A phenylalanine exposed on a helix, with aliphatic side chains on one flank and acidic ones on the other, marked the site that a nanobody (VHH) was designed to cover. The target was an acyl carrier protein from Actinomycetes.

Target sequence: MDQAFVDTLRPHLRYLTPEQELRPEDRLRDLGLNSMQAIDLVFDLEDNCGVTLPDDQLTDANFETAGSLWAAVESARSASLQDAR

Starting binder sequence: QGQLVESGGGLVQPGGSLRLSCADAGDLFSIALLAWYRQAPGKERELVARINTSGRTRYADFVKGRFTISRDNAKSTLYLQMNSLKPEDTAMYYCARWSPVNPGSYFDDYWGQGTRVTVSA

The two are predicted to dock like this:
């Protein structure tokens, strides 16, 4: 997971302390990501990571863990580069 | 669940304006991510604009200041003000909602049936 993604995600994780490492297997809901923060995170990913998640990737499964969200971000970033050609 | 009902589409000349509305009877409207999408014949559905619960907005690059998304939570209505319309804006326009229907869920999506916009001389 790159640093821009981690820095974008961390402020939305209310229960993640500054000392804790964010790991791909960490469950975002257990770290305090609620529905309002998930909606704001969609916009922060656009602003800070340059990705717009497709409508079919706005799913609970993709927002389950830091790793699953990172995979959706990587997929959307790759698709965006293809479309920009 | 209530239905999303779009209205305000029609035939307009290039340079014209339309205001699309999307009414939702559900209690979850005020906490939902809302969006307008469009689909031209033979093309994939594409994002036009999104708006979050606090009124923060995101527009597709092709919009570039011509369209404005807004929401009125008291009326459970989403709007799209479309100005300076071009023939390439011709499409079926859909509203969409993502809301947390169940405790612990983030994104349950619901889509309207669409309203047609035609821009031609």
């Amino acid at each position: 997971m790159d640093q821009a993604f981690v820095d974008t995600l961390r402020p939305h994780l209310r229960y993640l302390t500054p000392e804790q490492e964010l790991r791909p297997e960490d469950r975002l809901r257990d770290l305090g990501l609620n529905s309002m923060q998930a909606i704001d995170l969609v916009f922060d990913l656009e602003d800070n990571c340059g990705v717009t998640l497709p409508d079919d990737q706005l799913t609970d499964a993709n927002f389950e863990t830091a790793g699953s969200l990172w995979a959706a971000v990587e997929s959307a970033r790759s698709a965006s580069l293809q479309d920009a050609r | 669940q209530g239905q999303l009902v779009e209205s305000g589409g029609g035939l307009v000349q290039p340079g014209g304006s339309l205001r699309l509305s999307c009414a939702d009877a559900g209690d979850l409207f005020s906490i939902a991510l809302l969006a307008w999408y469009r689909q031209a014949p033979g093309k994939e559905r594409e994002l036009v604009a999104r708006i979050n619960t606090s009124g923060r907005t995101r527009y597709a690059d092709f919009v570039k200041g011509r369209f404005t998304i807004s929401r009125d939570n008291a009326k459970s209505t989403l709007y799209l003000q479309m100005n300076s319309l071009k023939p390439e804006d011709t499409a079926m326009y859909y509203c969409a909602r993502w809301s947390p229907v169940n405790p612990g869920s983030y994104f349950d999506d619901y889509w309207g049936q669409g309203t047609r916009v035609t821009v031609s001389a």

The structures and effects on binding described here came from a structure prediction model and should be read as plausible estimates, since nothing was measured. Residues are numbered sequentially along each chain, not by an antibody scheme.

In the starting model, that phenylalanine, target F43, lay against binder L33 of CDR1 and N52, R50, R56 and R58 of CDR2. The three arginines also formed salt bridges with target D44, E46 and D47. From CDR3, Y106 and F107 covered a neighbouring surface that included target A38 and F63, while framework residues Y37, R45 and W111 met target D55. Each mutant was made from, and compared with, the best design so far, called the template.

The CDR1 mutation A32S had a positive predicted effect, and this mutant became the template. Alanine had only grazed target I39, and serine did the same. A hydroxyl can suit a partly exposed loop position, but the contacts did not explain the gain.

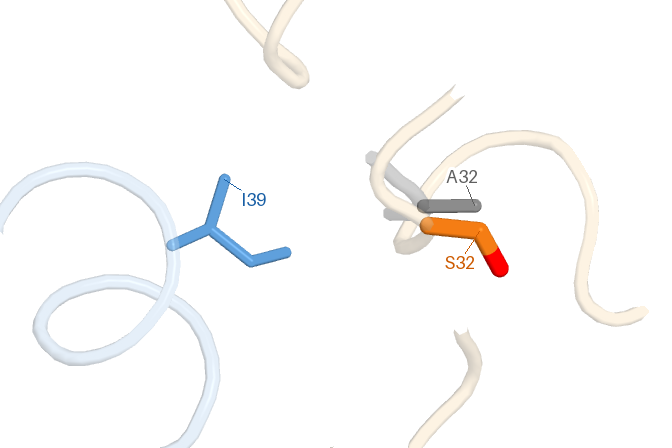
Binder mutation A32S beside target I39, with the old side chain in gray, the new one in orange and the target residue in blue. These views use one predicted model apiece and draw its polar contacts as dashes; the text follows the consensus of the predictions, so the two can differ.

N52F+W98Y, in CDR2 and CDR3, was far inferior by the score. In the template, N52 hydrogen-bonded to target D40 and rested on F43, while W98 lay against target D55 and L58. The mutant could not be placed reliably on the target, so its contacts were unknown. A phenyl ring at position 52 may have crowded the helix, but the two mutations could not be judged separately.

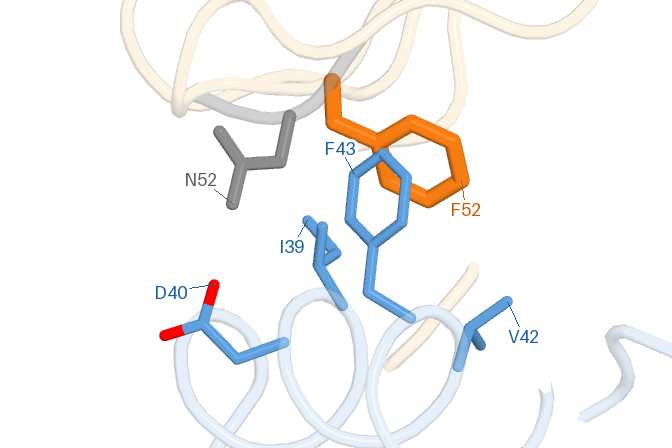
Binder mutation N52F with target I39, D40, V42 and F43.

At the same positions, N52S+W98F was superior by the score, and both mutations were carried forward. Serine stayed against target F43 but gave up the hydrogen bond to D40. Binder R56 now engaged that aspartate, forming a salt bridge with its side chain and a hydrogen bond with its backbone. The smaller residue at 52 plausibly left room for the arginine to reach it. F98 kept the tryptophan's contacts with target D55 and L58, although binder F107 lost its contact with target T59 in this model.

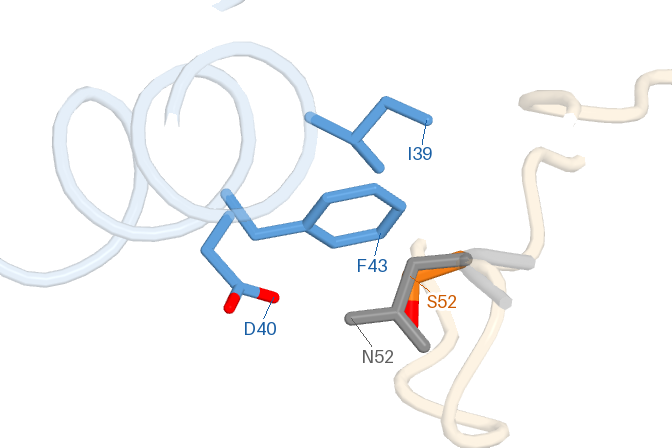
Binder mutation N52S with target I39, D40 and F43.

For L34M+S99G+G104Y the predicted effect was positive, and all three joined the template. Neither position 34 in CDR1 nor position 99 in CDR3 touched the target consistently, before or after. Y104 kept the main-chain hydrogen bond that glycine had made to target R29. Nearby, binder Y106 gained a hydrogen bond to the backbone of target R29, and F107 gained packing against target I39 and V42, while binder S105 lost its bond to R29. The mutations seem to have acted indirectly, by resettling CDR3, and none could be credited alone.

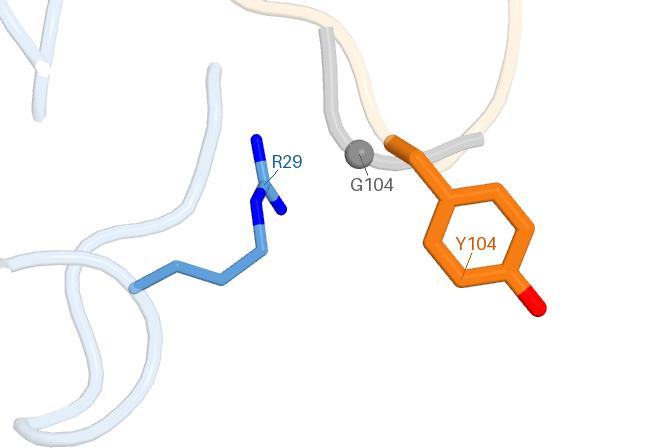
Binder mutation G104Y beside target R29.

S52Y+Y104L had a negative predicted effect and was not kept. L104 preserved the main-chain bond to target R29. Y52 reached target V42 as well as F43, but binder L33 lost its packing against target I39 and F43, and R56 lost its bond to the backbone of target D40. The large ring probably won its extra contact by displacing its neighbours.

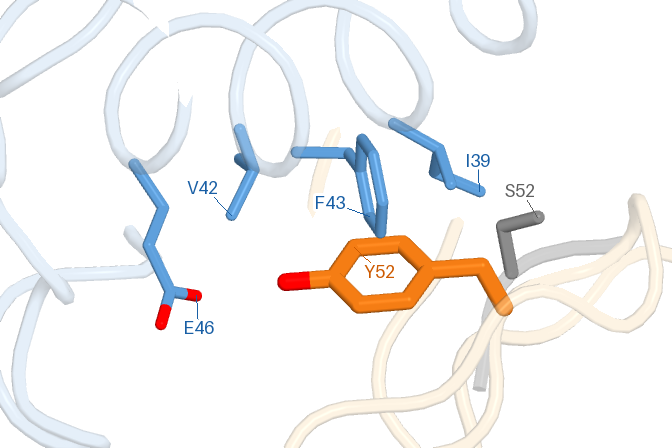
Binder mutation S52Y with target I39, V42, F43 and E46.

The reversion S52N was inferior by the score. Asparagine recovered its hydrogen bond to target D40 and still lay on F43, but binder R56 lost its bond to the D40 backbone. As a single mutation, it showed that serine itself was preferred in this template. A direct hydrogen bond can apparently be worth less than the one it denies a neighbour.

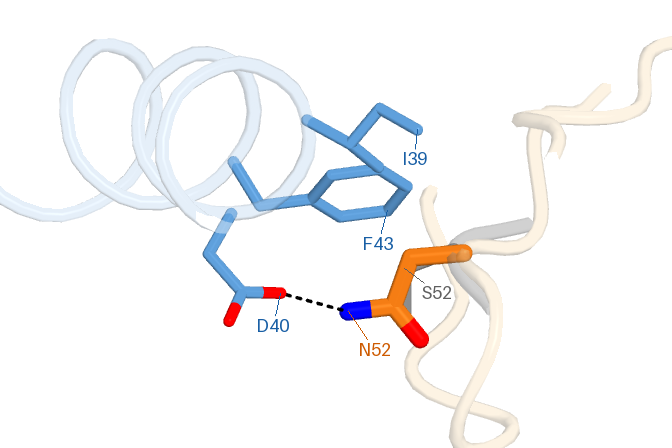
Binder mutation S52N with target I39, D40 and F43.

With L33I+I51M+S52I, the predicted effect was strongly negative. I33 touched target I39, V42 and F43, as leucine had, and position 51 remained at the fringe of F43. I52 added a contact with target I39. However, binder T53 came away from target M36, and R56 and Y106 lost their hydrogen bonds to the backbones of target D40 and R29, respectively. Isoleucine branches close to the main chain, and two of them may have kept the loops from seating against the helix.

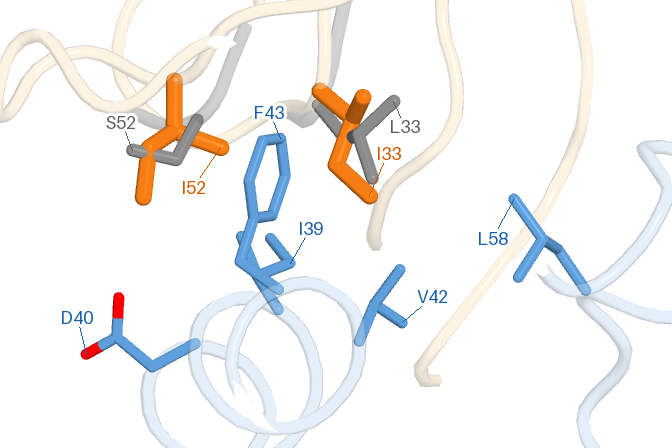
Binder mutations L33I and S52I with target I39, D40, V42, F43 and L58.

L33I+S54D+D109P, one mutation in each CDR, scored as far inferior to the template. Here I33 kept target I39 and F43 but missed V42. S54 had brushed target D40, whereas D54 made no lasting contact, possibly because the two carboxylates repelled each other. Position 109 had no regular partner in either form, though proline could have altered the course of CDR3. In keeping with that, binder Y104 and Y106 both lost hydrogen bonds to target R29. Binder T53 also left target M36.

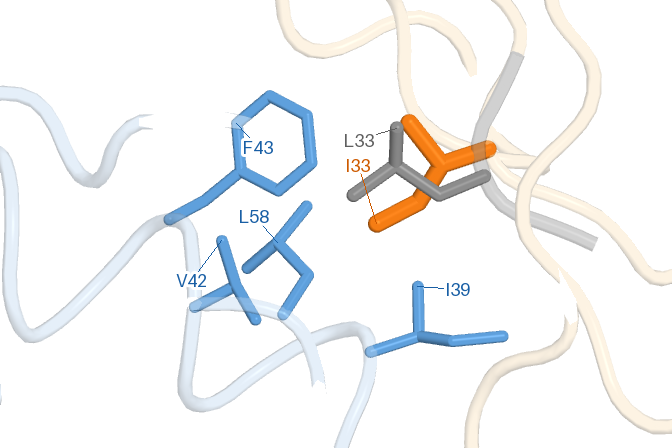
Binder mutation L33I with target I39, V42, F43 and L58.

The mutant L33N+R50I+S52G showed a large negative predicted effect. Of the leucine's three hydrophobic partners, N33 retained only target I39. I50 still lay on target F43 but could replace neither the arginine's salt bridge to target E46 nor its hydrogen bond to the backbone of target L53. G52 scarcely reached the helix. The binder shifted, gaining a hydrogen bond from S105 to target D60 but losing, among other contacts, the salt bridge from R45 to target D55. Too many supports around F43 had probably been weakened at once.

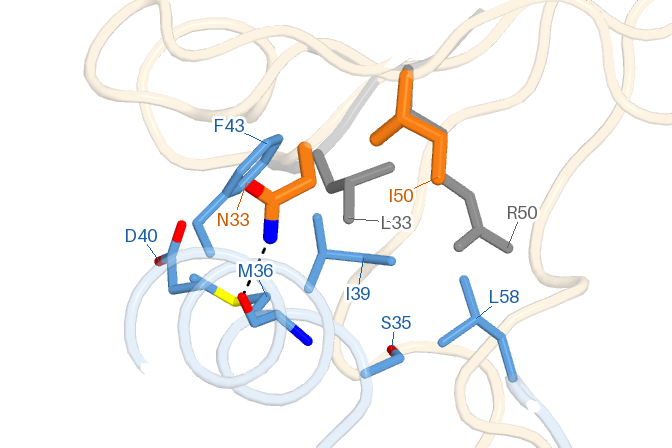
Binder mutations R50I and L33N, with the old binder laid onto the new pose, near target residues including M36, I39, F43 and L58.

S52N+F98W+Y106F, two reversions and the removal of a hydroxyl, was far inferior by the score. W98 contacted target D55 and L58 as F98 had. N52 stayed on target F43, and binder R56 again lost its bond to the backbone of target D40. F106 kept the tyrosine's packing and its main-chain bond to target D60, but not the hydrogen bonds to the backbones of target R29 and L33. Since S52N alone had cost less, the missing hydroxyl was a likely contributor, although it was not tested by itself.

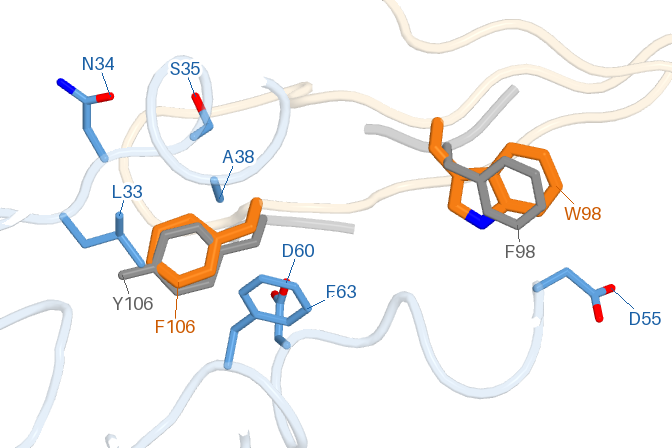
Binder mutations Y106F and F98W with target residues including L33, S35, D55, D60 and F63.

The predicted effect of L33F+S52V was strongly negative. In the template, binder L33 and S52 both leaned on target F43, with the leucine also covering I39 and V42. No trustworthy arrangement of the mutant complex emerged. Enlarging two side chains that faced the same ring may have overfilled the space, but there were no contacts with which to check this.

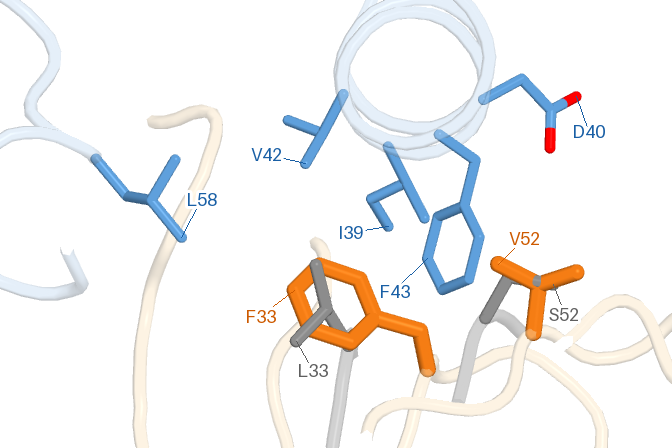
Binder mutations L33F and S52V with target I39, D40, V42, F43 and L58.

R50N alone made the binder far inferior by the score. The arginine had done three jobs, packing against target F43, pairing with E46 and hydrogen-bonding to the backbone of L53. Asparagine, shorter and neutral, only skimmed F43. The losses spread to binder R56, which released the backbone of target D40, and to F107, which left target V42 and T59. This position appeared to need both the reach and the charge of arginine, which isoleucine had also lacked.

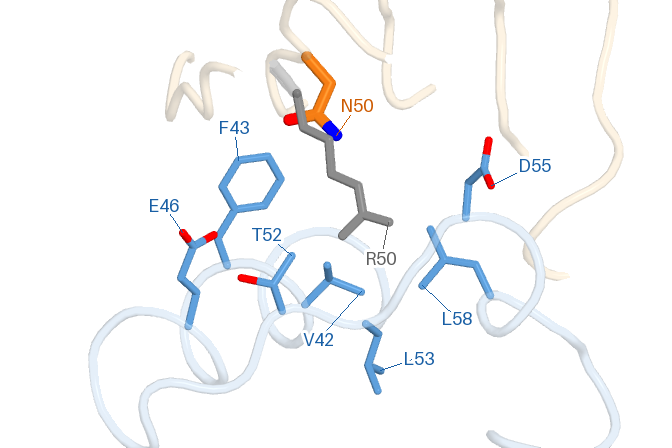
Binder mutation R50N with target residues including F43, E46 and L53.

F107E, in CDR3, had a large negative predicted effect. The phenylalanine had sat among target A38, I39, V42, L58, T59 and F63, with its main chain bonded to D60. Glutamate held none of these contacts, and the binder moved. In the new position, binder Y37 and R50 formed polar links to target D55, while R45 lost its salt bridge there and P100 left target S35. A carboxylate is costly to bury, and a largely hydrophobic patch on an acidic protein presumably offered it no compensation.

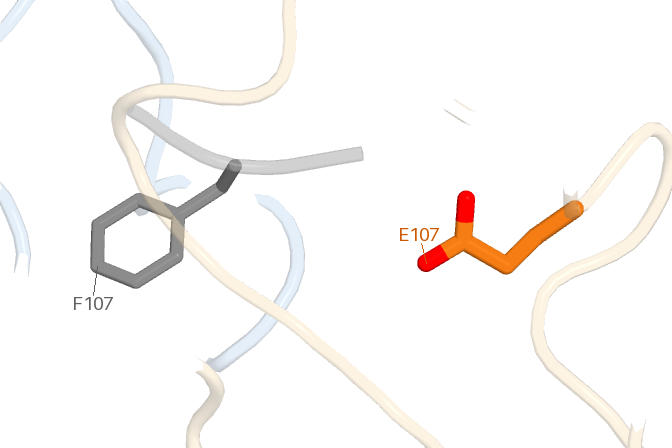
Binder mutation F107E, with the old binder laid onto the new pose and no target residue close enough to be drawn.

L33F+T53A+Y104F came out far inferior by the score. F33 kept target I39 and F43 but exchanged V42 for L58. A53 lost the threonine's contact with target M36, and F104 only grazed target R29 and D60, without the main-chain bond. Binder R56 and Y106 also lost their bonds to the backbones of target D40 and R29. Extra bulk at 33 may have loosened the fit, though the shortened side chain at 53 or the change at 104 could have shared the blame.

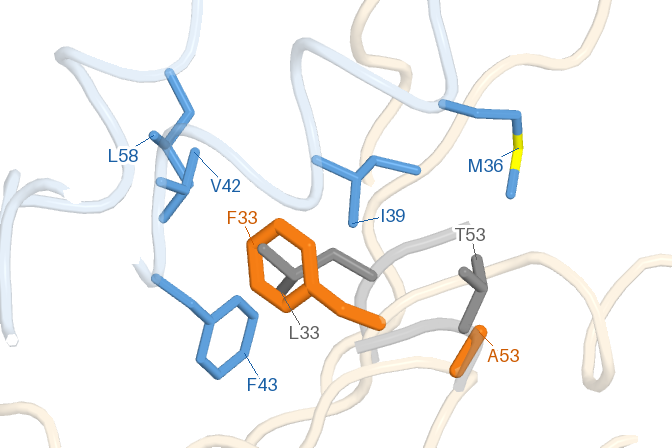
Binder mutations L33F and T53A with target M36, I39, V42, F43 and L58.

For the CDR3 pair P100Y+Y106W, the predicted effect was strongly negative. Y100 touched target S35 as proline had. W106 retained much of the tyrosine's packing but lost target F63 and the hydrogen bonds to the backbones of target R29 and L33. Binder Y104 and F107 lost their main-chain bonds to the target, and F107 also left target I39. The larger indole, the loss of proline's rigidity, or both may have distorted the loop.

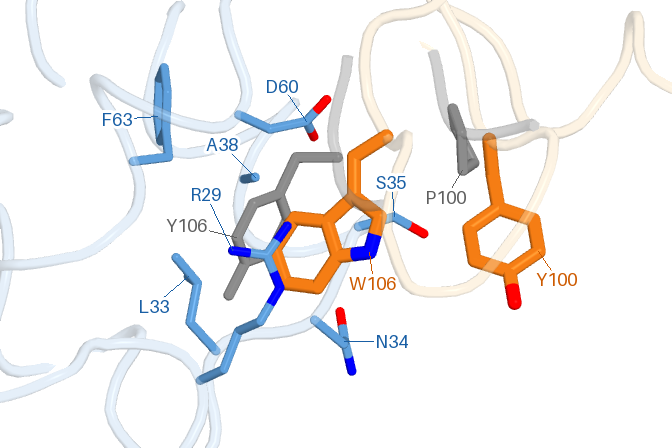
Binder mutations Y106W and P100Y with target residues including R29, L33, S35, D60 and F63.

Y104E was about neutral in its predicted effect, and the template stayed as it was. Glutamate made the same main-chain hydrogen bond to target R29 as tyrosine, and no salt bridge appeared. Glycine and leucine had also supported this bond, which suggested that the backbone mattered more here than the side chain.

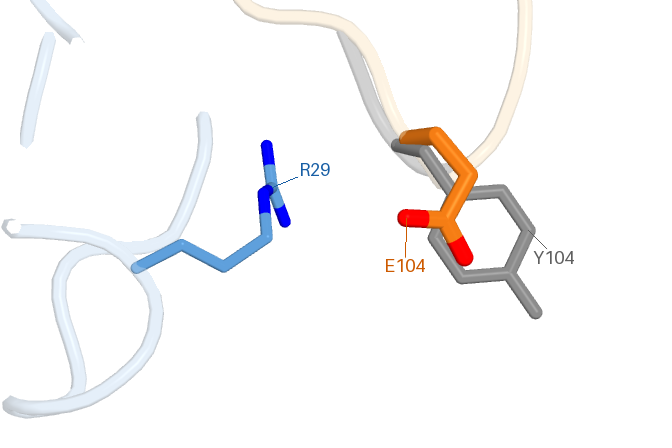
Binder mutation Y104E beside target R29.

The best design overall was A32S+L34M+N52S+W98F+S99G+G104Y. It was far superior to the starting binder by the score, and its interface was predicted with confidence.

Final binder sequence: QGQLVESGGGLVQPGGSLRLSCADAGDLFSISLMAWYRQAPGKERELVARISTSGRTRYADFVKGRFTISRDNAKSTLYLQMNSLKPEDTAMYYCARFGPVNPYSYFDDYWGQGTRVTVSA

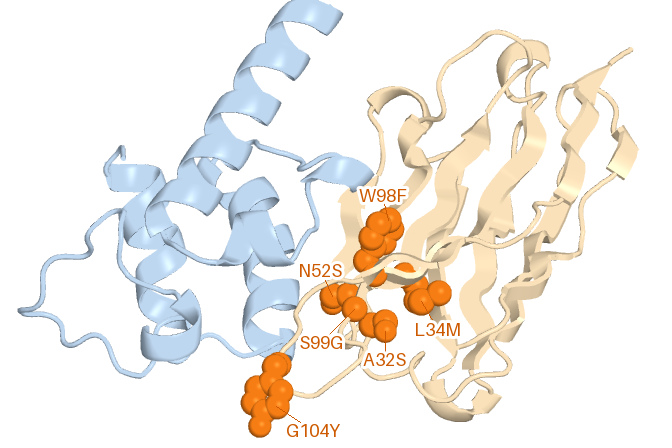
The whole final complex, with the target in pale blue, the binder in pale orange and the side chains that differ from the start as orange spheres.

Against this target, the predictions favored closely fitted hydrophobic side chains bordered by arginines. In CDR3, that meant phenylalanine at 107 for the patch around target V42, L58 and F63, and tyrosine at 106, which could both pack and hydrogen-bond to the target backbone. Around target F43, they favored leucine at binder position 33, arginine at 50 to reach target E46 and L53, and a small serine at 52, which seemed to let R56 engage target D40 as well as D44 and D47. Binder T53 on target M36, and F98 and the framework residues around target D55, completed the interface, while position 104 tolerated a very different side chain.

The clearest things to avoid, each predicted from a single mutation, were an acidic residue at 107, a short neutral residue at 50 and asparagine at 52. Combined mutants also argued, less directly, against bulky or branched residues at 52 and against replacing binder L33 or Y106. In these models, a new contact was a poor bargain when neighbouring residues lost their packing and backbone hydrogen bonds in return.